Mutating a nanobody against a Cornus florida protein

The target is the self-incompatibility protein S1-like from Cornus florida.

Target sequence: MNELLLVESIVIARVQVLMINDIPDLTPVTFHCQSQGRDLGVRNVPTNGPVEWYMDIYNTKNEAAYCDLRYRDLHGSLDIYETKRDYRTGRCRNNQCLWSVRKDGLYLYNKKADIYEFQFGWEVNQ

Starting nanobody, numbered sequentially along its chain: DVQLQESGGGLVQAGGSLRLSCAASGSISSFYSMGWWRQAPGKEREFVARILSDGSTLLADSVKGRFTISIDSAENTLALQMNRLKPEDTAVYYCFARRAGIYWGQGTQVTVSS

Every structure and effect described here comes from computational prediction, and none has been confirmed by experiment.

The binder's R98, in CDR3, rests on target I20 and forms a salt bridge with D22, while its G101 grazes target L18, I20 and L98. What does R98F+G101D do?

It brings a large predicted loss, so the starting design remains the baseline. The binder adopts a different pose, with F98 against target P46, N48, G49 and P50, and D101 without a stable partner. Losing the salt bridge may unseat the loop, though the two mutations are not separated here.

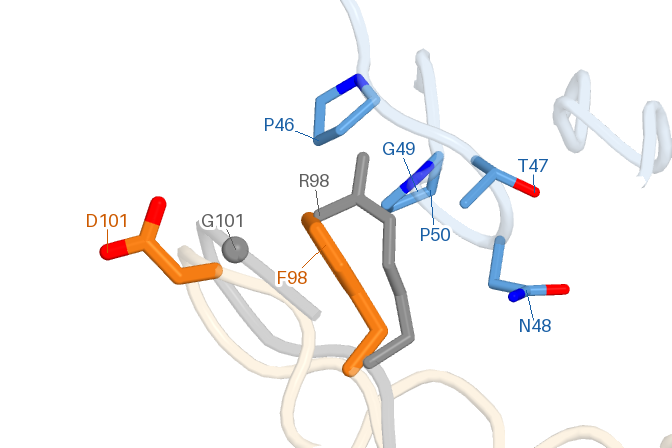
R98F+G101D near target P46 to P50, with the old binder laid onto the new pose, old side chains in gray, new ones in orange and target residues in blue. Throughout, dashed lines are the polar contacts of just the one model drawn; some don't hold up in repeat predictions, and the text doesn't count them.

Neither S29 nor Y32, in the binder's CDR1, keeps contact with the target. How does S29A+Y32R fare?

The prediction is essentially unchanged, and the baseline stays. The new R32 lies near the like charge of target R102, with no evident net cost.

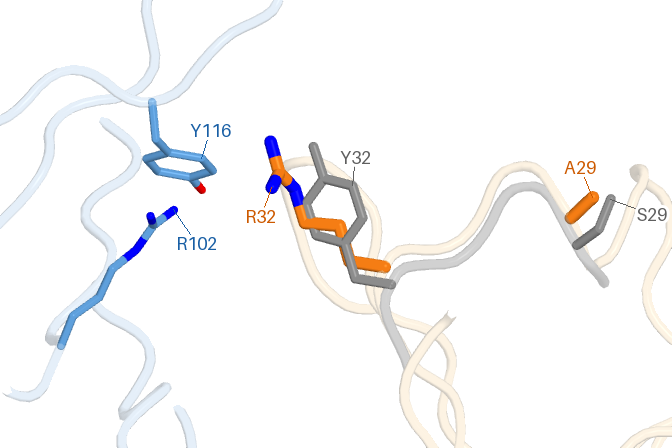
S29A+Y32R with target R102 and Y116.

Y32F+F96S alters the same CDR1 tyrosine and removes a CDR3 ring that lies against target N48. Does this help or hurt?

The pair is computed to be favorable and becomes the baseline. Neither new residue holds a target contact, but binder S33 gains a hydrogen bond to N48. Removing the ring may let N48 settle against a polar partner, although either mutation could be responsible.

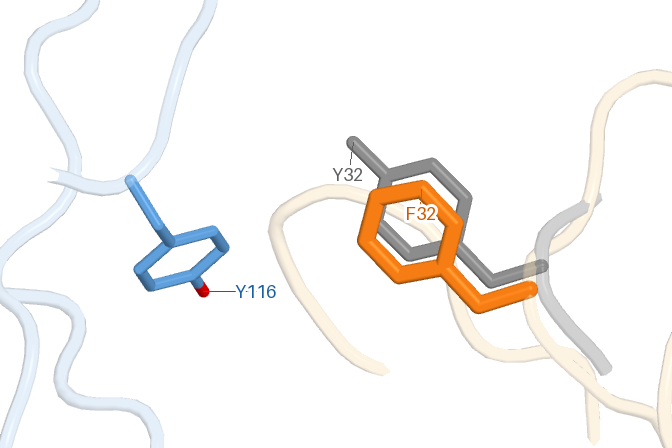
Y32F with target Y116.

Binder L59, in CDR2, brushes target L26, and binder R98 now hydrogen bonds to target Y116 as well as meeting I20 and D22. What follows from L59H+R98D?

A large predicted loss follows, and the mutant is dropped. No reliable pose emerges, so its contacts cannot be read. Repulsion between the new aspartate and target D22 is a plausible cause.

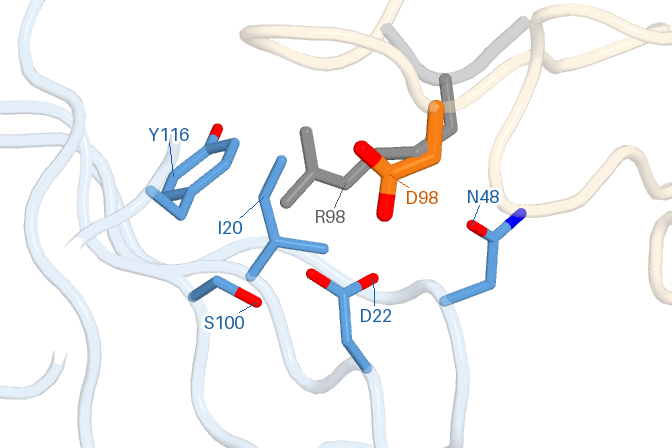
R98D with target I20, D22, N48, S100 and Y116.

In the binder, I28 of CDR1 has no lasting target contact, while R50 of CDR2 leans on target N48. What is the effect of I28V+R50A?

This is a predicted gain, and both mutations carry forward. A50 only skims N48, binder L58 trades target L26 for P24, and binder I102 picks up target P50. The surface around N48 may be better off without a nearby positive charge, but the valine's share is unknown.

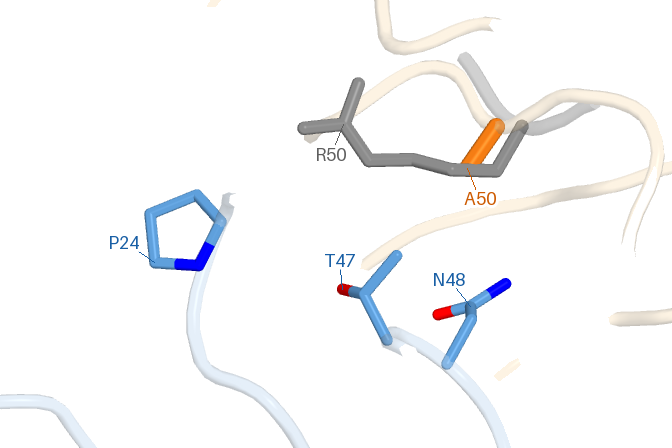
R50A with target P24, T47 and N48.

The binder's A100 sits on target Y109 and makes a backbone hydrogen bond to Y116, and its I102 meets target L18, I20 and P50. How does CDR3 respond to A100L+I102M?

The mutant is computed to be unfavorable and is set aside. Binder L100 keeps Y109 but loses the hydrogen bond, while M102 touches target I20 and N48, giving up L18 and P50. The longer side chains may fit less neatly against these strands.

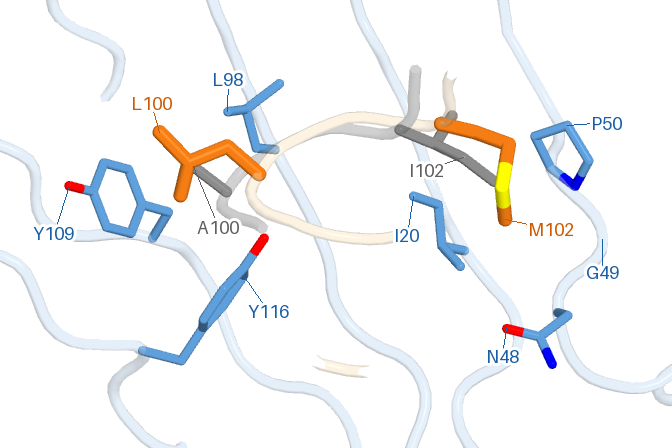
A100L+I102M with target I20, N48, P50, Y109 and Y116.

Binder S33, in CDR1, hydrogen bonds to target N48. What happens with S33R?

The result is a predicted loss, so serine stays. The arginine lies against target D22 and N48, forming both a salt bridge with D22 and a hydrogen bond to its backbone, while binder I102 loses target P50. These new bonds may fail to pay because binder R98 already pairs with D22 and the serine's bond to N48 is gone.

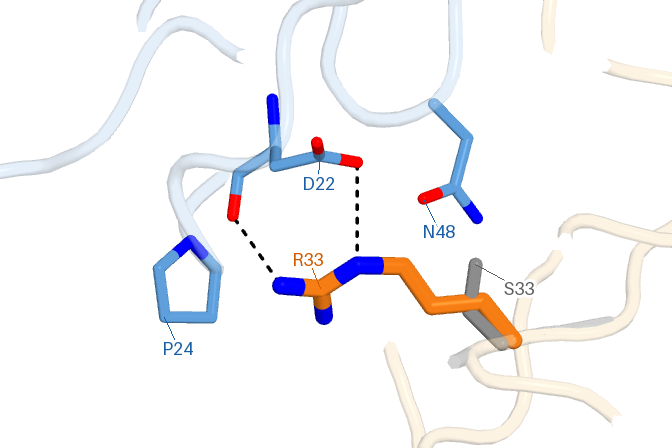
S33R with target D22, P24 and N48.

L52, in the binder's CDR2, rests against target P24. How does L52Y compare?

It yields a predicted gain and sets a new baseline. The tyrosine keeps P24 and adds a hydrogen bond to target N48. Binder L58 regains target L26, and framework F47 shifts from target P46 to N48. Aromatic rings stack well on proline, so tyrosine probably suits this spot by covering P24 while reaching a polar partner.

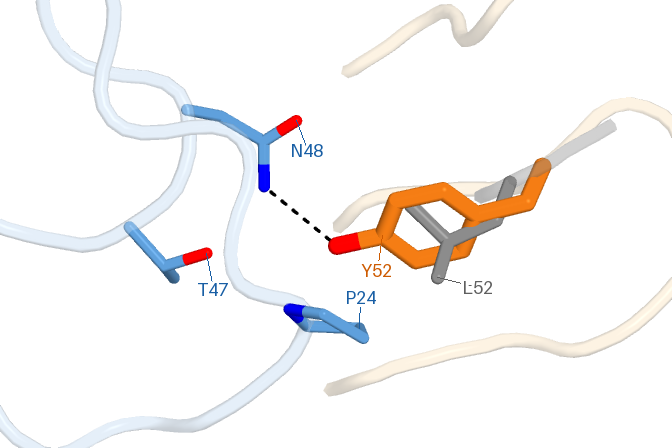
L52Y with target P24, T47 and N48.

Binder A50 scarcely reaches target N48. What does the much larger side chain of A50Y do?

It makes little computed difference, and alanine is retained. Y50 presses against N48, but binder S33 and F47 lose their contacts with that residue. There seems to be room for bulk, with one contact simply replacing others.

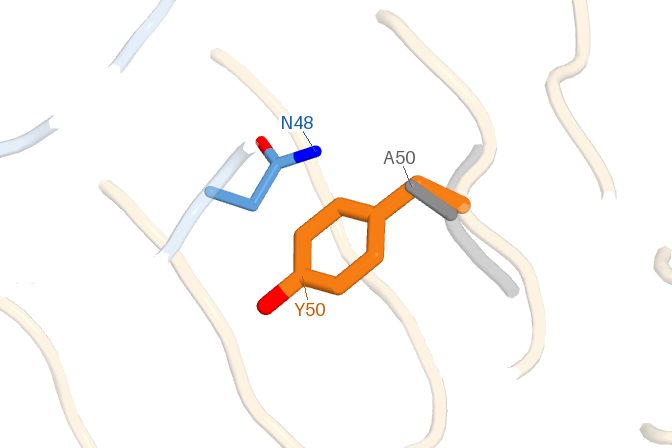
A50Y with target N48.

Binder R98 lies against target I20 and Y116, hydrogen bonds to Y116 and pairs its charge with D22. How does R98Y fare?

It is computed to be unfavorable, leaving the baseline in place. The tyrosine touches all three residues and hydrogen bonds to Y116 and the backbone of target W99. However, the salt bridge is gone, as are the bonds from binder A100 to Y116 and binder Y52 to N48. Neutral contacts apparently cannot replace that network.

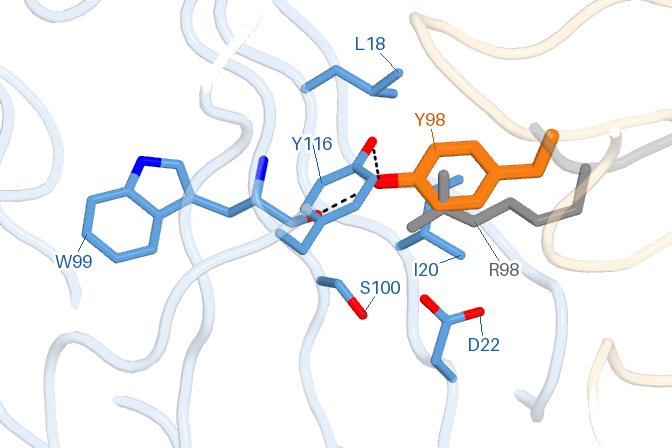
R98Y with target I20, D22, W99 and Y116.

R98A cuts the same arginine, the partner of target I20, D22 and Y116, down to a methyl group. What is the outcome?

The mutant shows a predicted loss and is not kept. Alanine retains only I20, and binder A100 again loses its bond to Y116. Since a large and a small neutral residue both fall short, the arginine's charge probably matters more than its bulk.

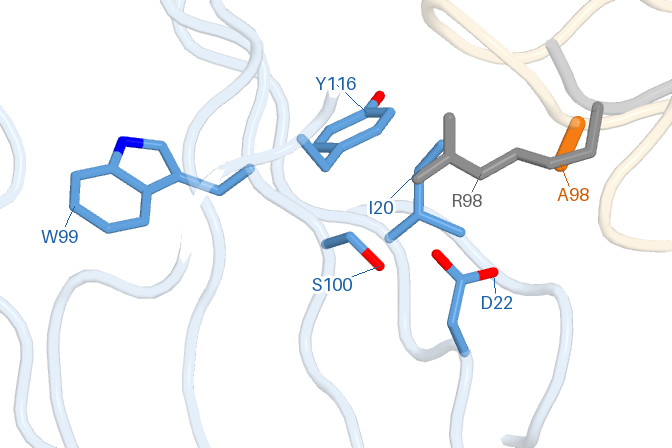
R98A with target I20, D22 and Y116.

The binder's L58, in CDR2, covers target P24, D25, L26 and T47, while its G101 lightly touches target L18, I20 and L98. What comes of L58R+G101R?

The predicted loss is large, and the baseline stands. R58 keeps only P24, hydrogen bonding to its backbone, and forms no salt bridge with target D25. Binder R101 makes only glancing contacts. Lost packing across the target loop is a likely cause, though a charge beside the target's leucines may contribute.

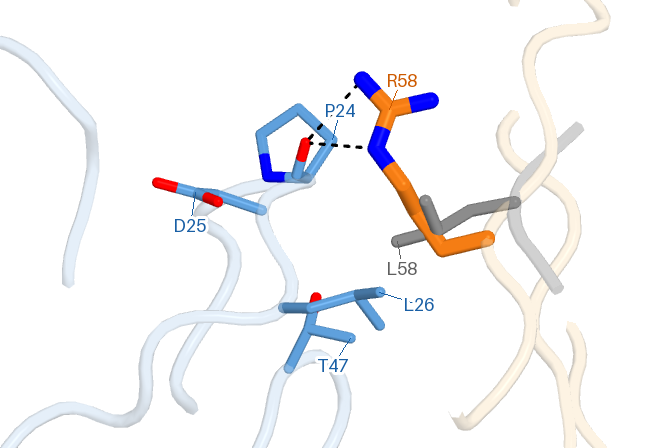
L58R with target P24, D25, L26 and T47.

L58I+R98L changes both the binder leucine on target P24, D25, L26 and T47 and the arginine on I20, D22 and Y116. Which way does the prediction move?

It moves to a loss, so neither mutation is adopted. Isoleucine keeps all four partners, whereas binder L98 meets target I20 and N48 with no salt bridge, and the bond from binder A100 to Y116 disappears. The resemblance to the single R98 mutants points to the missing arginine.

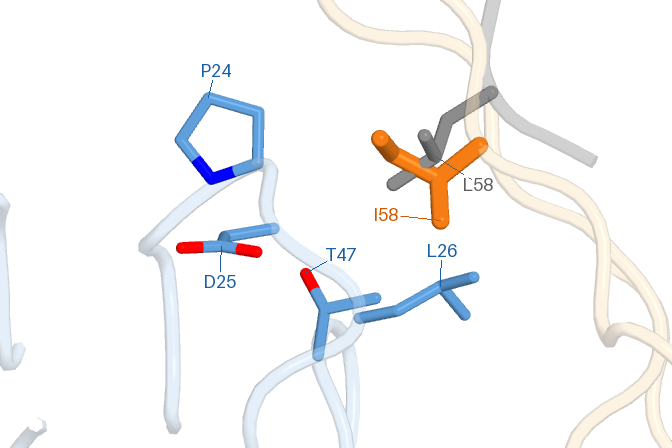
L58I with target P24, D25, L26 and T47.

What if L58Y alone places a ring where the binder's leucine meets target P24, D25, L26 and T47?

The computed effect is about neutral, and leucine stays. Tyrosine preserves all four contacts and hydrogen bonds to the P24 backbone, while binder F47 exchanges target L26 and N48 for P46. The position seems to accept another side chain that covers the same patch.

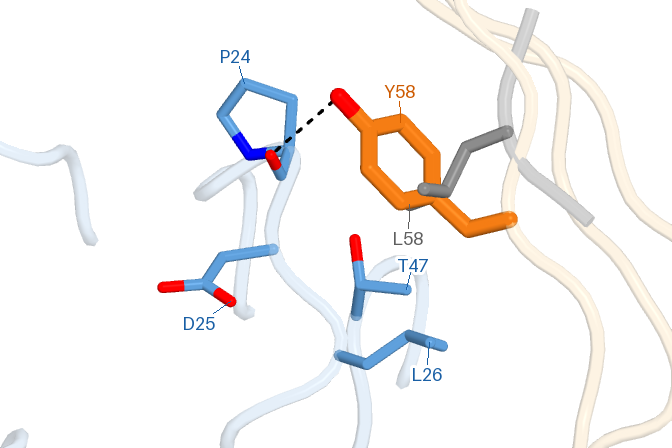
L58Y with target P24, D25, L26 and T47.

Binder S33 hydrogen bonds to target N48, and binder G101 skirts target L18, I20 and L98. How does S33A+G101D turn out?

It comes out roughly level with the baseline and is not carried forward. A33 only brushes N48, and D101 makes faint contacts that extend to target Q16 and Q96. Unless the two effects cancel, the serine's bond is dispensable, and R98F is the likelier source of the loss in R98F+G101D.

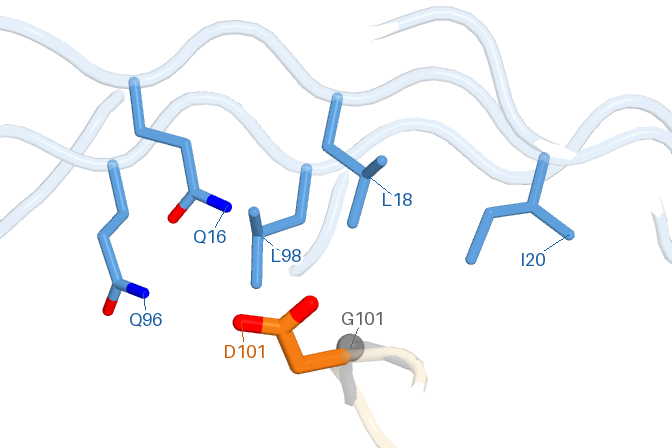
G101D with target Q16, L18, I20, Q96 and L98.

A50H+R98V replaces the binder alanine at the edge of target N48 and the arginine engaging I20, D22 and Y116. What results?

The pair is computed to be strongly unfavorable and is discarded. H50 contacts and hydrogen bonds to N48, which binder F47 and Y52 release, and V98 hardly reaches target I20, D22 or N48. The lost salt bridge probably combines with disruption around N48.

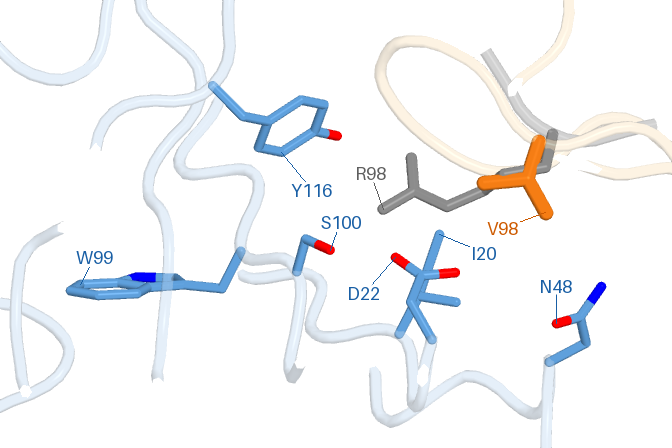
R98V with target I20, D22, N48 and Y116.

With binder A50 just grazing target N48 and binder I102 resting on target I20, what does A50R+I102Q do?

It produces a large predicted loss, and the baseline holds. Both new residues hydrogen bond to N48, and Q102 keeps I20, but binder S33, F47 and Y52 all lose their contacts with N48. The newcomers may displace better partners, which would fit the earlier gain when R50 is removed.

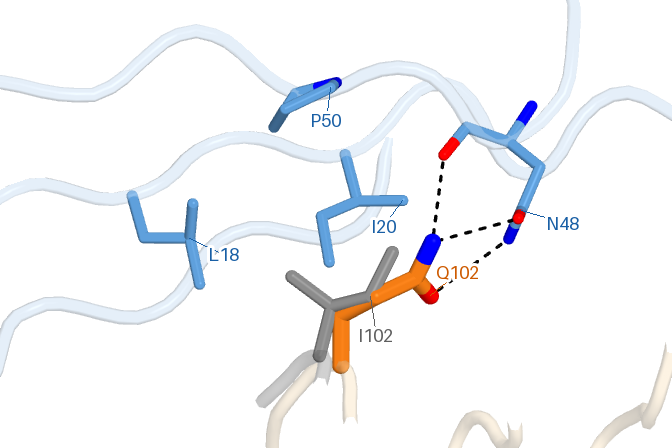
I102Q with target L18, I20, N48 and P50.

Binder L58 spans target P24, D25, L26 and T47, and binder A100 touches target Y109 and bonds through its backbone to Y116. How does L58I+A100L compare?

It gives a predicted loss and is left behind. Both positions keep their contacts, so these do not explain the result. Small shifts elsewhere may matter, as binder F47 moves from target L26 and N48 to P46, and binder Y52 switches its hydrogen bond from N48 to T47.

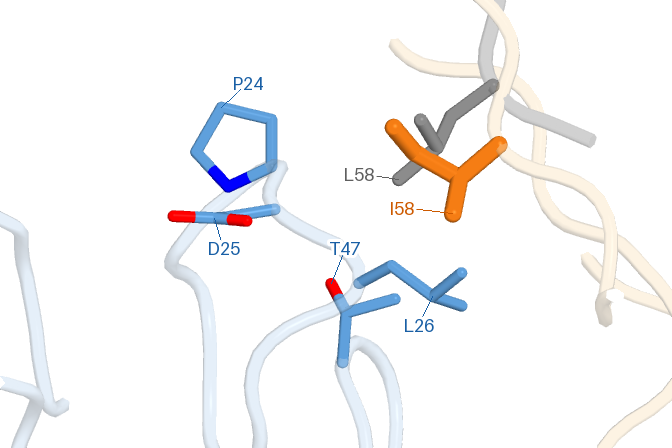
L58I with target P24, D25, L26 and T47.

The best design overall is I28V+Y32F+R50A+L52Y+F96S, a large predicted gain over the start with a confidently modelled interface.

Final sequence: DVQLQESGGGLVQAGGSLRLSCAASGSVSSFFSMGWWRQAPGKEREFVAAIYSDGSTLLADSVKGRFTISIDSAENTLALQMNRLKPEDTAVYYCSARRAGIYWGQGTQVTVSS

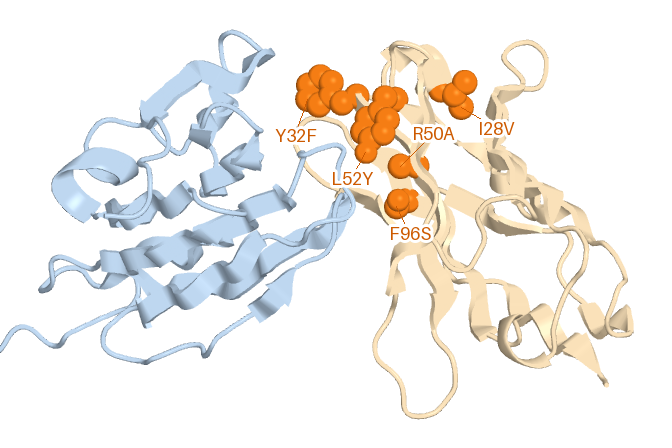
The final complex, with the target in pale blue, the binder in pale orange and the side chains that differ from the start as orange spheres.

The predictions favor a binder with arginine at position 98, where it pairs with target D22 and lies against I20 and Y116; every mutant that replaces it loses ground. Nearby, they favor a small alanine at binder position 100, against target Y109 and Y116, and a branched, nonpolar isoleucine at 102, on target I20, though these two are changed only in paired mutations.

On the target loop from P24 to L26, the preference is for tyrosine at binder position 52, which also reaches target N48, and leucine or tyrosine at 58. The binder's framework aromatics W37, F47 and W104, which are never varied, cover target P46 to P50. Small residues at binder positions 50 and 96 accompany predicted gains, although 50 also tolerates tyrosine.

The predictions argue against arginine at binder position 33 and, on evidence from pairs, at 50 and 58. They also give little reason to add hydrogen bonds for their own sake, especially around target N48, where a new partner often displaces an existing one.